Single Mutations in a Minibinder for a GNAT Acetyltransferase from Romboutsia

The target is a GNAT-family acetyltransferase from Romboutsia, and the binder is an 80-residue minibinder.

Target sequence: MNFKNLETNRLLLRSISKNDSLDIFNYLSKDEVTKYLGKTSLKCENEAKILIDKILKASSEDNGMRWGIVLKENNKLIGLAGYNSIDFKNKKCNLGYDIDSTYWHNGYGMEAVSEIIRYAFYDLNLHRIEAEVVIGNNPSSNLLIKLGFKKEGILRQSIFKEGVFLDVEIFSLIQE

Starting binder sequence: SDGETEEERRQRRRQKDFLAFPKEMGAKAAELRRKDAANRAKGTEEGAAENERLRKEYNADKQESLKAALARNGINFDDY

Co-folded model of the target and the binder:
Amino acid sequence: MNFKNLETNRLLLRSISKNDSLDIFNYLSKDEVTKYLGKTSLKCENEAKILIDKILKASSEDNGMRWGIVLKENNKLIGLAGYNSIDFKNKKCNLGYDIDSTYWHNGYGMEAVSEIIRYAFYDLNLHRIEAEVVIGNNPSSNLLIKLGFKKEGILRQSIFKEGVFLDVEIFSLIQE
Amino acid sequence: SDGETEEERRQRRRQKDFLAFPKEMGAKAAELRRKDAANRAKGTEEGAAENERLRKEYNADKQESLKAALARNGINFDDY
């Protein structure tokens, strides 16, 4: 599968490379950004390079895809968005995204997520989009509810992070 | 239906109203792909310039369609 670059009015969603390692490190080193992610904040740029390699490997194997969210006006990478997993057999994917806290509250998260939902349903021909949200991450759960996702329940102790097990809410959006 | 709460009914409506966005843009994407292929077959600079114009128009339409879908759901675009 060749995942296409995607474009919105303000954003380019493109493949990432090792050239993005500094930008990725800079925003994923912020604890407020990673508070509700399944991983801790990055400690150095080399950890961003390792993350980039994991993302590229997953896309090469058709197991996932994460685009760099890039502002067109200045070519700044401000986040990552895409699919933590893709199951073509069952026509479903698991949506994930994160945005540099500097760029919150500008509608960029909504813009990026809406485009990858469109791509999932109409370009990848998927039927079901799942999203997992750590309990307490109200901005993310509120965004999903506003986009029409249905909360299906709680996955108890589904994520192990920093010595503790975290509950997650499971949401879904079904193609008509 | 039986067992559906008012909140569940409201959420189903939010889903329908949001999904108008990808549905509309899916139709426009299919038309863009057809026109893009025809222009590429010409092999001309004019065809390539037209494809760039069509791509820009499509992306502006995407933003407008998304804003309309969010407005139907009571969402101010800049709140997120």

Structures and binding outcomes alike are computed, not measured: each effect is judged from how a structure prediction model scores the modelled interface.

The first trial applies the mutation P22K to the starting design, which serves as the template. P22 lies in the binder's first helix and packs against R118 and Y122 of the target. Introduced into the template, P22K is predicted to produce a large loss in binding. The model no longer places the binder with confidence, so no new contacts can be read. A likely reason is that lysine brings a positive charge towards the target's R118, which is also positive. The template is unchanged.

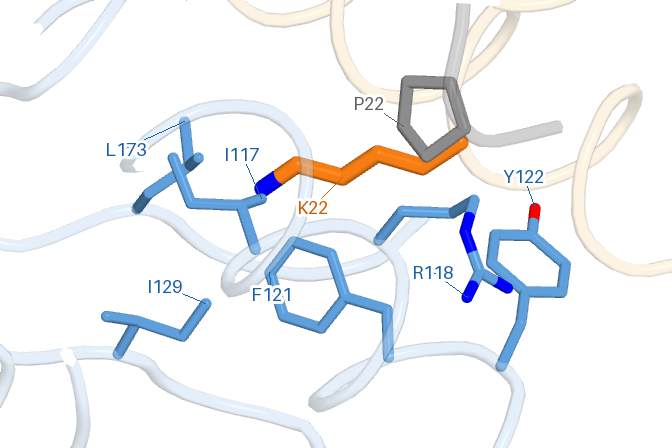
P22K, with the old side chain in gray, the new one in orange and target residues including R118 and Y122 in blue. Here and below, any dashes link polar atoms that lie close in one sampled model; the description keeps to bonds found in a majority of the models.

The next trial is L66V. L66, in the second helix, packs on the target's S114. The binder with V66 should bind the target far less avidly than the template, according to the prediction. Again the model finds no placement it trusts. Valine is shorter than leucine and probably fills the space beside S114 less well, although one lost contact hardly accounts for so large an effect. The template stays as it was.

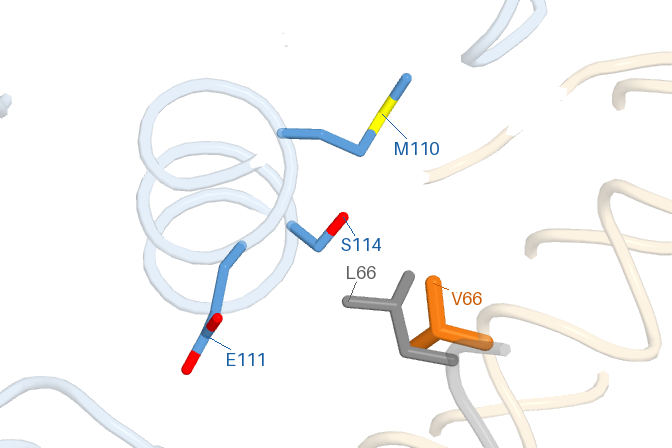
L66V, shown with target residues M110, E111 and S114.

N59F follows, also in the second helix. N59 hydrogen-bonds to the target's E7 and packs against it. Were the binder to take on N59F, the predicted result would be a large loss of binding, once more without a reliable pose. The bulk of the aromatic ring may be hard to accommodate here. The template is retained.

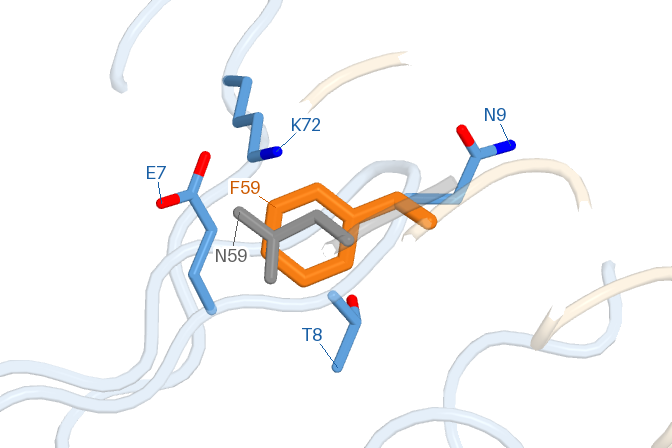
N59F, shown with target residues E7, T8, N9 and K72.

R55A tests a charged position one helical turn earlier, where R55 forms a salt bridge with the target's E7. Introduced into the template, R55A is predicted to produce essentially no net change in binding. A55 makes no lasting contact with the target, and the binder's Y80 no longer packs on M110. The salt bridge may be partly redundant, since N59 and K62 also engage E7. The mutation is not carried forward.

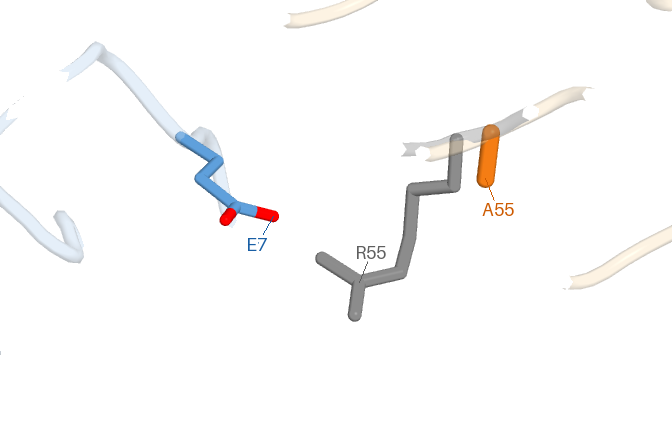
R55A, shown with target residue E7.

P22A returns to the position beside R118 and Y122, where the template still has proline. The binder with A22 should bind the target far more avidly than the template, by the model's estimate. A22 itself only grazes R118 and Y122. Elsewhere, the binder's K23 now packs on Y122 and R55 packs on E7, while R33 comes near the like-charged K4. In exchange, F21 loses its packing on S114, K62 its packing on E115, and N73 its hydrogen bond to the backbone of K146. Alanine suits a helix better than proline does, which may let this segment settle more favorably. P22A is carried forward, and A22 is part of the template from here on.

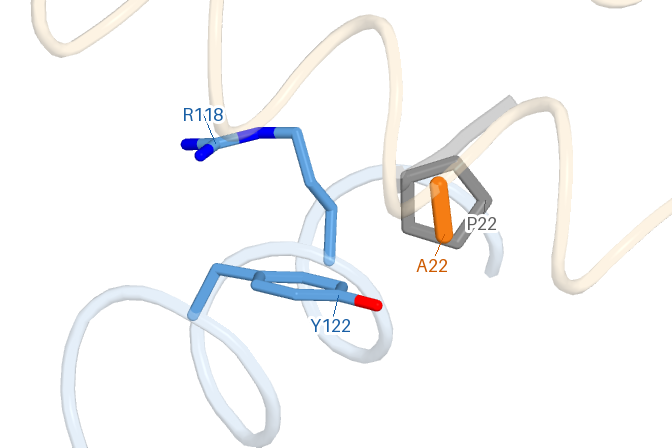
P22A, shown with target residues R118 and Y122.

N59S is made in this new template, in which N59 hydrogen-bonds to the target's E7 and packs on E7 and T8. Were the binder to take on N59S, a loss of binding is expected. S59 merely skims E7, T8 and N9. Serine is polar but shorter than asparagine, and probably reaches the target too weakly to replace what is lost. The template keeps N59.

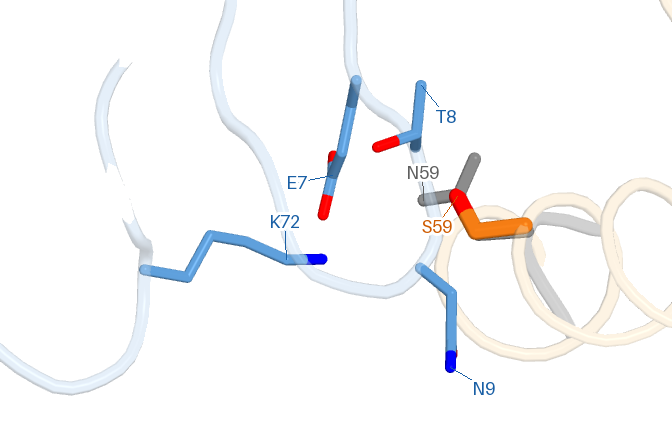
N59S, shown with target residues E7, T8, N9 and K72.

N59L is tried at the same position, against the same contacts with E7 and T8. Introduced into the template, N59L is predicted to produce almost no net change in binding. L59 gives up the hydrogen bond to E7 but still packs on both residues. Leucine is close to asparagine in size, so the retained packing may offset the lost polar contact. The template is not altered.

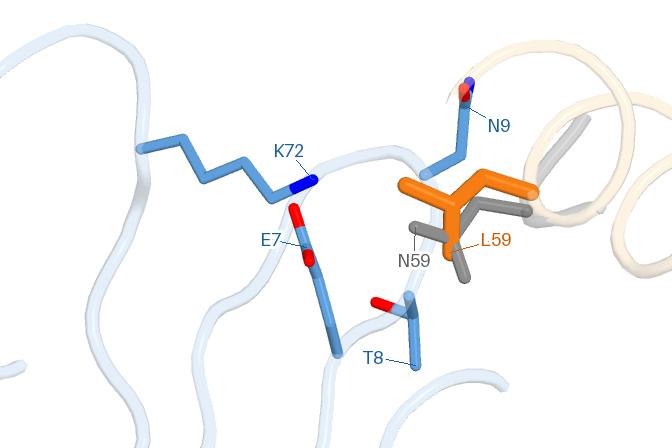
N59L, shown with target residues E7, T8, N9 and K72.

F18Y moves to the first helix, where F18 packs on the target's S114, I117, L147 and L173. The binder with Y18 should bind the target less avidly than the template, the prediction suggests. Y18 keeps all four packing contacts and adds hydrogen bonds to both the side chain and the backbone of S114. The contacts therefore do not explain the loss; one possibility is that the added hydroxyl sits at a cost in surroundings that are largely nonpolar. F18 remains in the template.

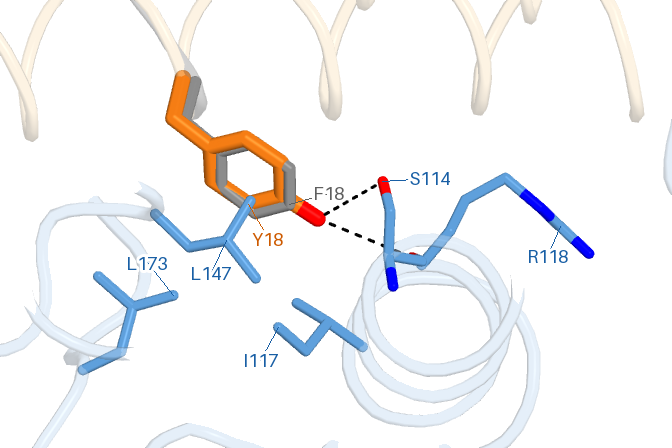
F18Y, shown with target residues S114, I117, R118, L147 and L173.

Q63D changes a second-helix residue that hydrogen-bonds to the target's N9 and packs on it. Were the binder to take on Q63D, the predicted result would be little or no change in binding. D63 still packs on N9, but it loses the hydrogen bond and lies near the like-charged E111. Neither difference seems to weigh much in the model. The template keeps Q63.

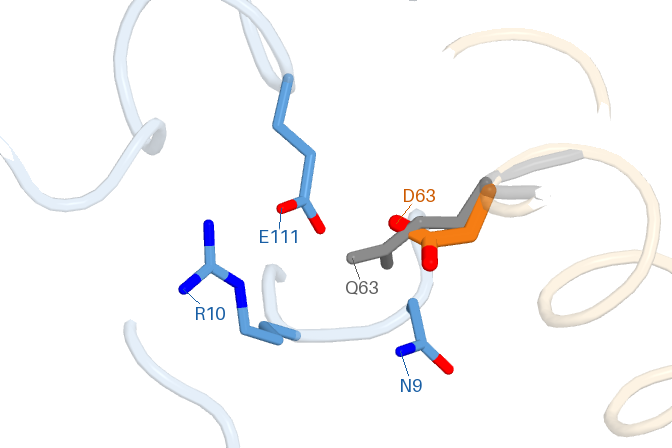
Q63D, shown with target residues N9, R10 and E111.

Y80R alters the binder's last residue. Y80 packs on the target's M110, N142, L143 and K146, hydrogen-bonds to K146, and shares a backbone-to-backbone hydrogen bond with G107. Introduced into the template, Y80R is expected to leave binding about where it was. R80 retains only a hydrogen bond from its own backbone to H105, and the binder's F77 stops packing on G107. So many lost contacts would suggest a penalty, and their absence from the outcome is unexplained. Y80 stays.

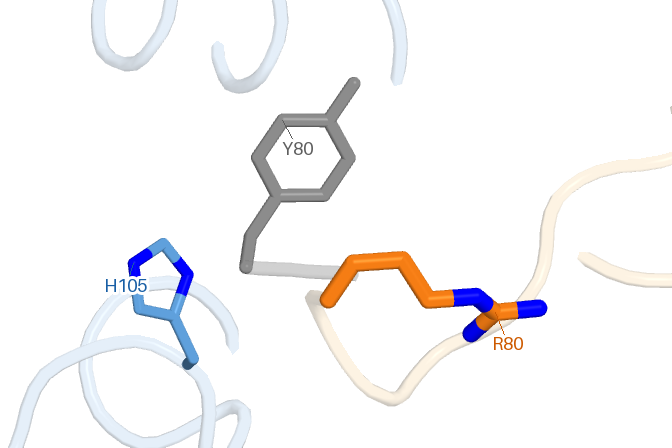
Y80R, shown with target residue H105.

F77M changes a nearby loop residue that packs on the target's G107, M110 and E111. The binder with M77 should bind the target more avidly than the template, as modelled. M77 packs on the same three residues. Elsewhere, the binder's Q63 gains a hydrogen bond to E111, R14 approaches the like-charged K146, and Y80 loses its hydrogen bond to K146. Methionine is more flexible than phenylalanine and may fit this surface more easily, though the contacts alone do not settle the matter. F77M joins P22A in the template.

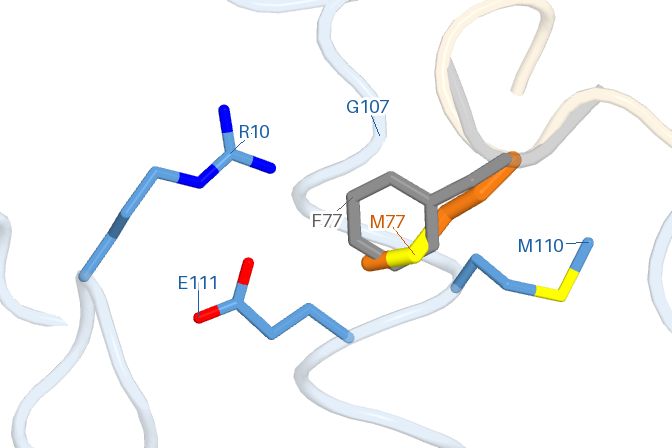
F77M, shown with target residues R10, G107, M110 and E111.

K23P replaces a first-helix lysine that packs on the target's Y122. Were the binder to take on K23P, the predicted result would be a large loss of binding. P23 still packs on Y122, as A22 now does too. Q11 gains packing on F149, and Q15 exchanges its hydrogen bond to the backbone of G148 for one to the backbone of I174, while L19 loses L173 and E176. Proline tends to disrupt helices, which probably matters more than the contact at Y122. The template keeps K23.

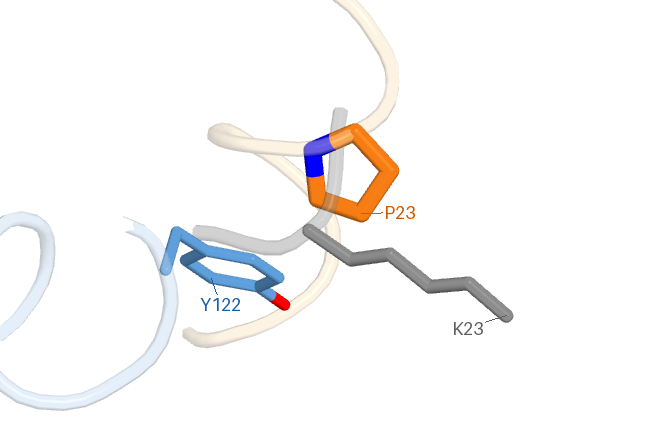
K23P, shown with target residue Y122.

K23V tests the same lysine and its packing on Y122. Introduced into the template, K23V is predicted to produce a loss in binding. V23 also packs on Y122, but Q15 loses its hydrogen bond to the backbone of G148 and L19 its packing on E176. Valine is less at ease in a helix than lysine, which may contribute. The template is unchanged.

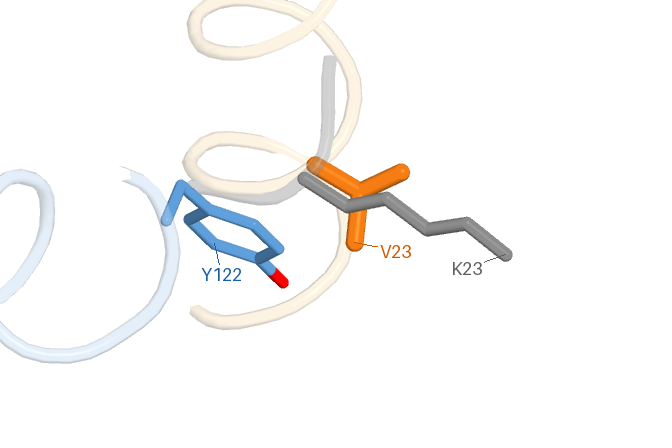
K23V, shown with target residue Y122.

R33K concerns a first-helix arginine that forms a salt bridge with the target's D123 and lies near the like-charged K4. The binder with K33 should bind the target about as avidly as the template, by prediction. K33 has no stable contact with the target. Losing the attraction to D123 may be balanced by relief from the repulsion at K4. R33 is kept.

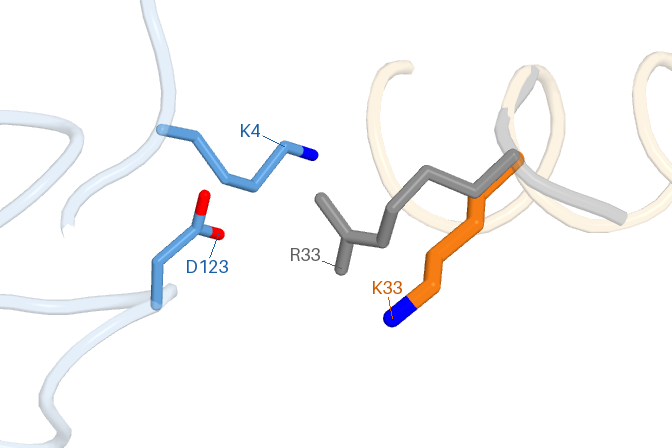
R33K, shown with target residues K4 and D123.

Q15N shortens a first-helix side chain that hydrogen-bonds to the backbone of the target's G148 and packs on G148 and L173. Were the binder to take on Q15N, roughly no change in binding is expected. N15 keeps the hydrogen bond and the packing on G148 but no longer reaches L173, and L19 loses F121. The preserved polar contact may be enough to hold binding level. The template keeps Q15.

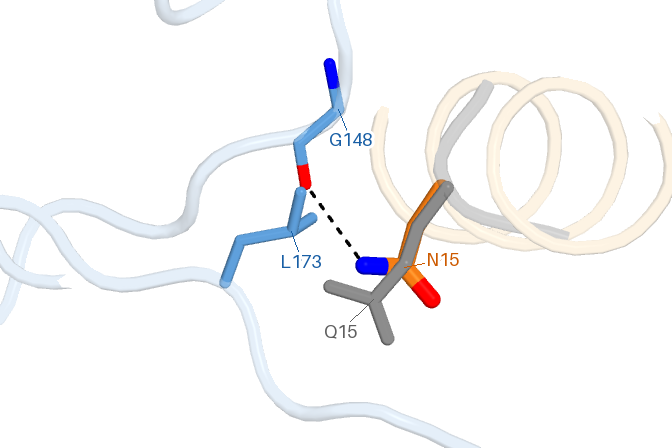
Q15N, shown with target residues G148 and L173.

R33H revisits the arginine between the target's D123 and K4. Introduced into the template, R33H is predicted to produce no appreciable change in binding. H33 only brushes K4, the salt bridge to D123 is gone, and L19 loses its packing on E176. As with lysine here, lost attraction and reduced repulsion may cancel. The template stays the same.

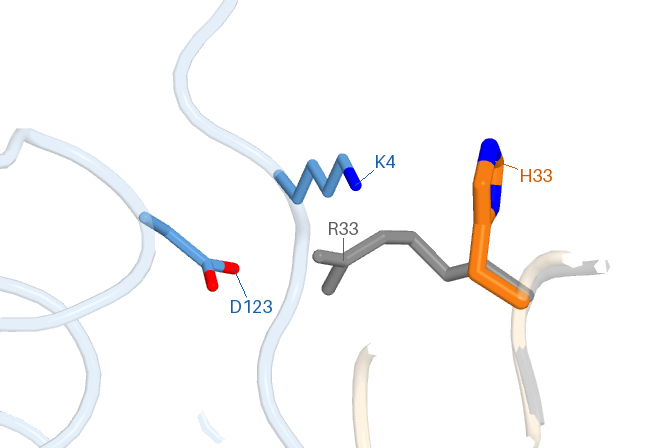
R33H, shown with target residues K4 and D123.

D78E lengthens a loop residue that lies at the margin of the target's H105, N106 and G107. The binder with E78 should bind the target about as avidly as the template, in the model's estimate. E78 is just as peripheral to those residues, and L19 loses its packing on E176. Charge is conserved and contact is slight either way, so a small effect is unsurprising. D78 is kept.

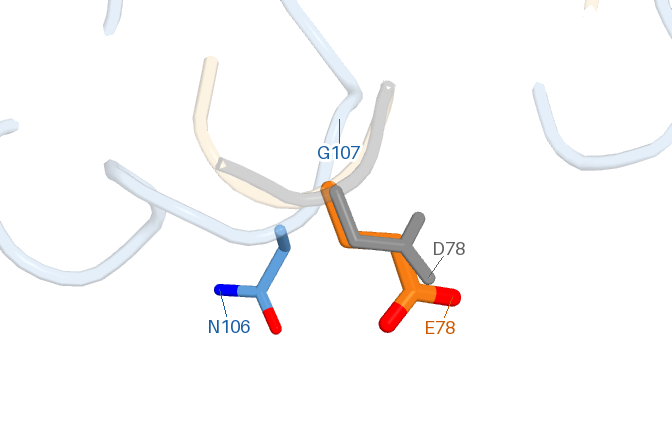
D78E, shown with target residues N106 and G107.

A22E places an acidic side chain where A22 lightly touches the target's R118 and Y122. Were the binder to take on A22E, the predicted result would be nearly unchanged binding. E22 packs on I117 and R118, while L19 loses F121 and R55 moves away from the like-charged K72. A negative charge is at least compatible with R118, yet the added contact brings no clear benefit. The template keeps A22.

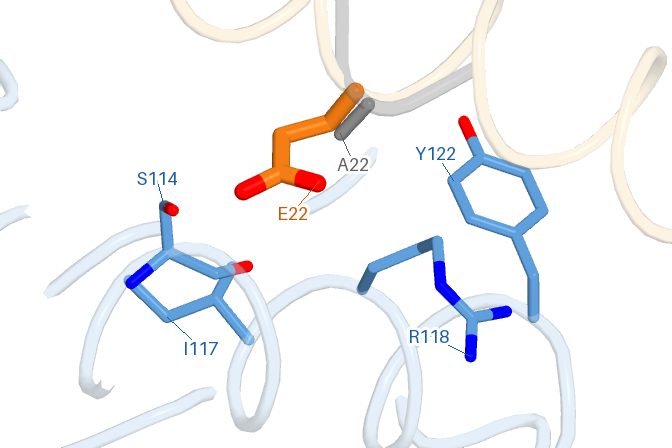
A22E, shown with target residues S114, I117, R118 and Y122.

The best design overall is therefore the starting binder with P22A/F77M, predicted to bind far better than the starting design.

Final binder sequence: SDGETEEERRQRRRQKDFLAFAKEMGAKAAELRRKDAANRAKGTEEGAAENERLRKEYNADKQESLKAALARNGINMDDY

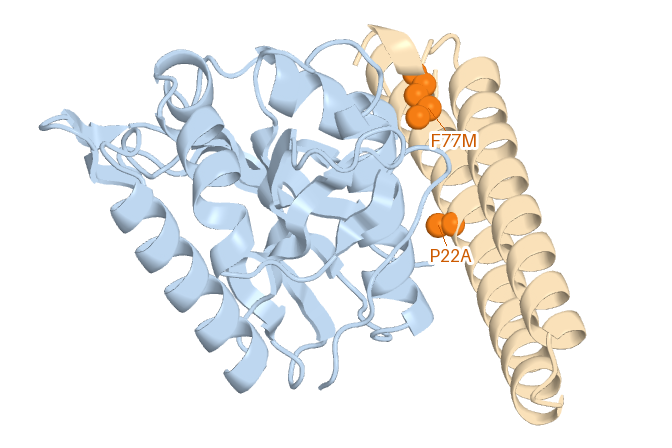
The whole final complex, with the target in pale blue, the binder in pale orange and the side chains that differ from the start as orange spheres.

Taken together, the predictions favor a binder whose first helix presents a nonpolar face to this target. F18 sits among S114, I117, L147 and L173, where phenylalanine is preferred to tyrosine, and L19 packs on F121, L173 and E176. Alongside them, Q11 and Q15 hydrogen-bond to the backbone around I145 to F149; at position 15, a shorter amide serves about equally well. Near R118 and Y122, position 22 favors small alanine, tolerates glutamate, and is best kept free of lysine. Position 23 favors lysine over valine and, above all, over proline.

On the second helix, position 59 needs a side chain that packs on E7 and T8: asparagine and leucine appear equivalent, serine too small and phenylalanine unsuitable. Leucine is favored over valine at position 66, beside S114. K62 is positioned to pair with E7 and E115, but it is never varied, so its importance is untested. In the closing loop, methionine is favored over phenylalanine at position 77, against G107, M110 and E111.

Not every visible contact earns its place. Changes at R33, Q63, D78 and Y80 leave predicted binding about level, as does removing R55's salt bridge in the starting design. These positions offer some freedom, whereas the predictions advise against proline within the first helix, added positive charge beside R118, and trimming of the packing residues L66 and N59.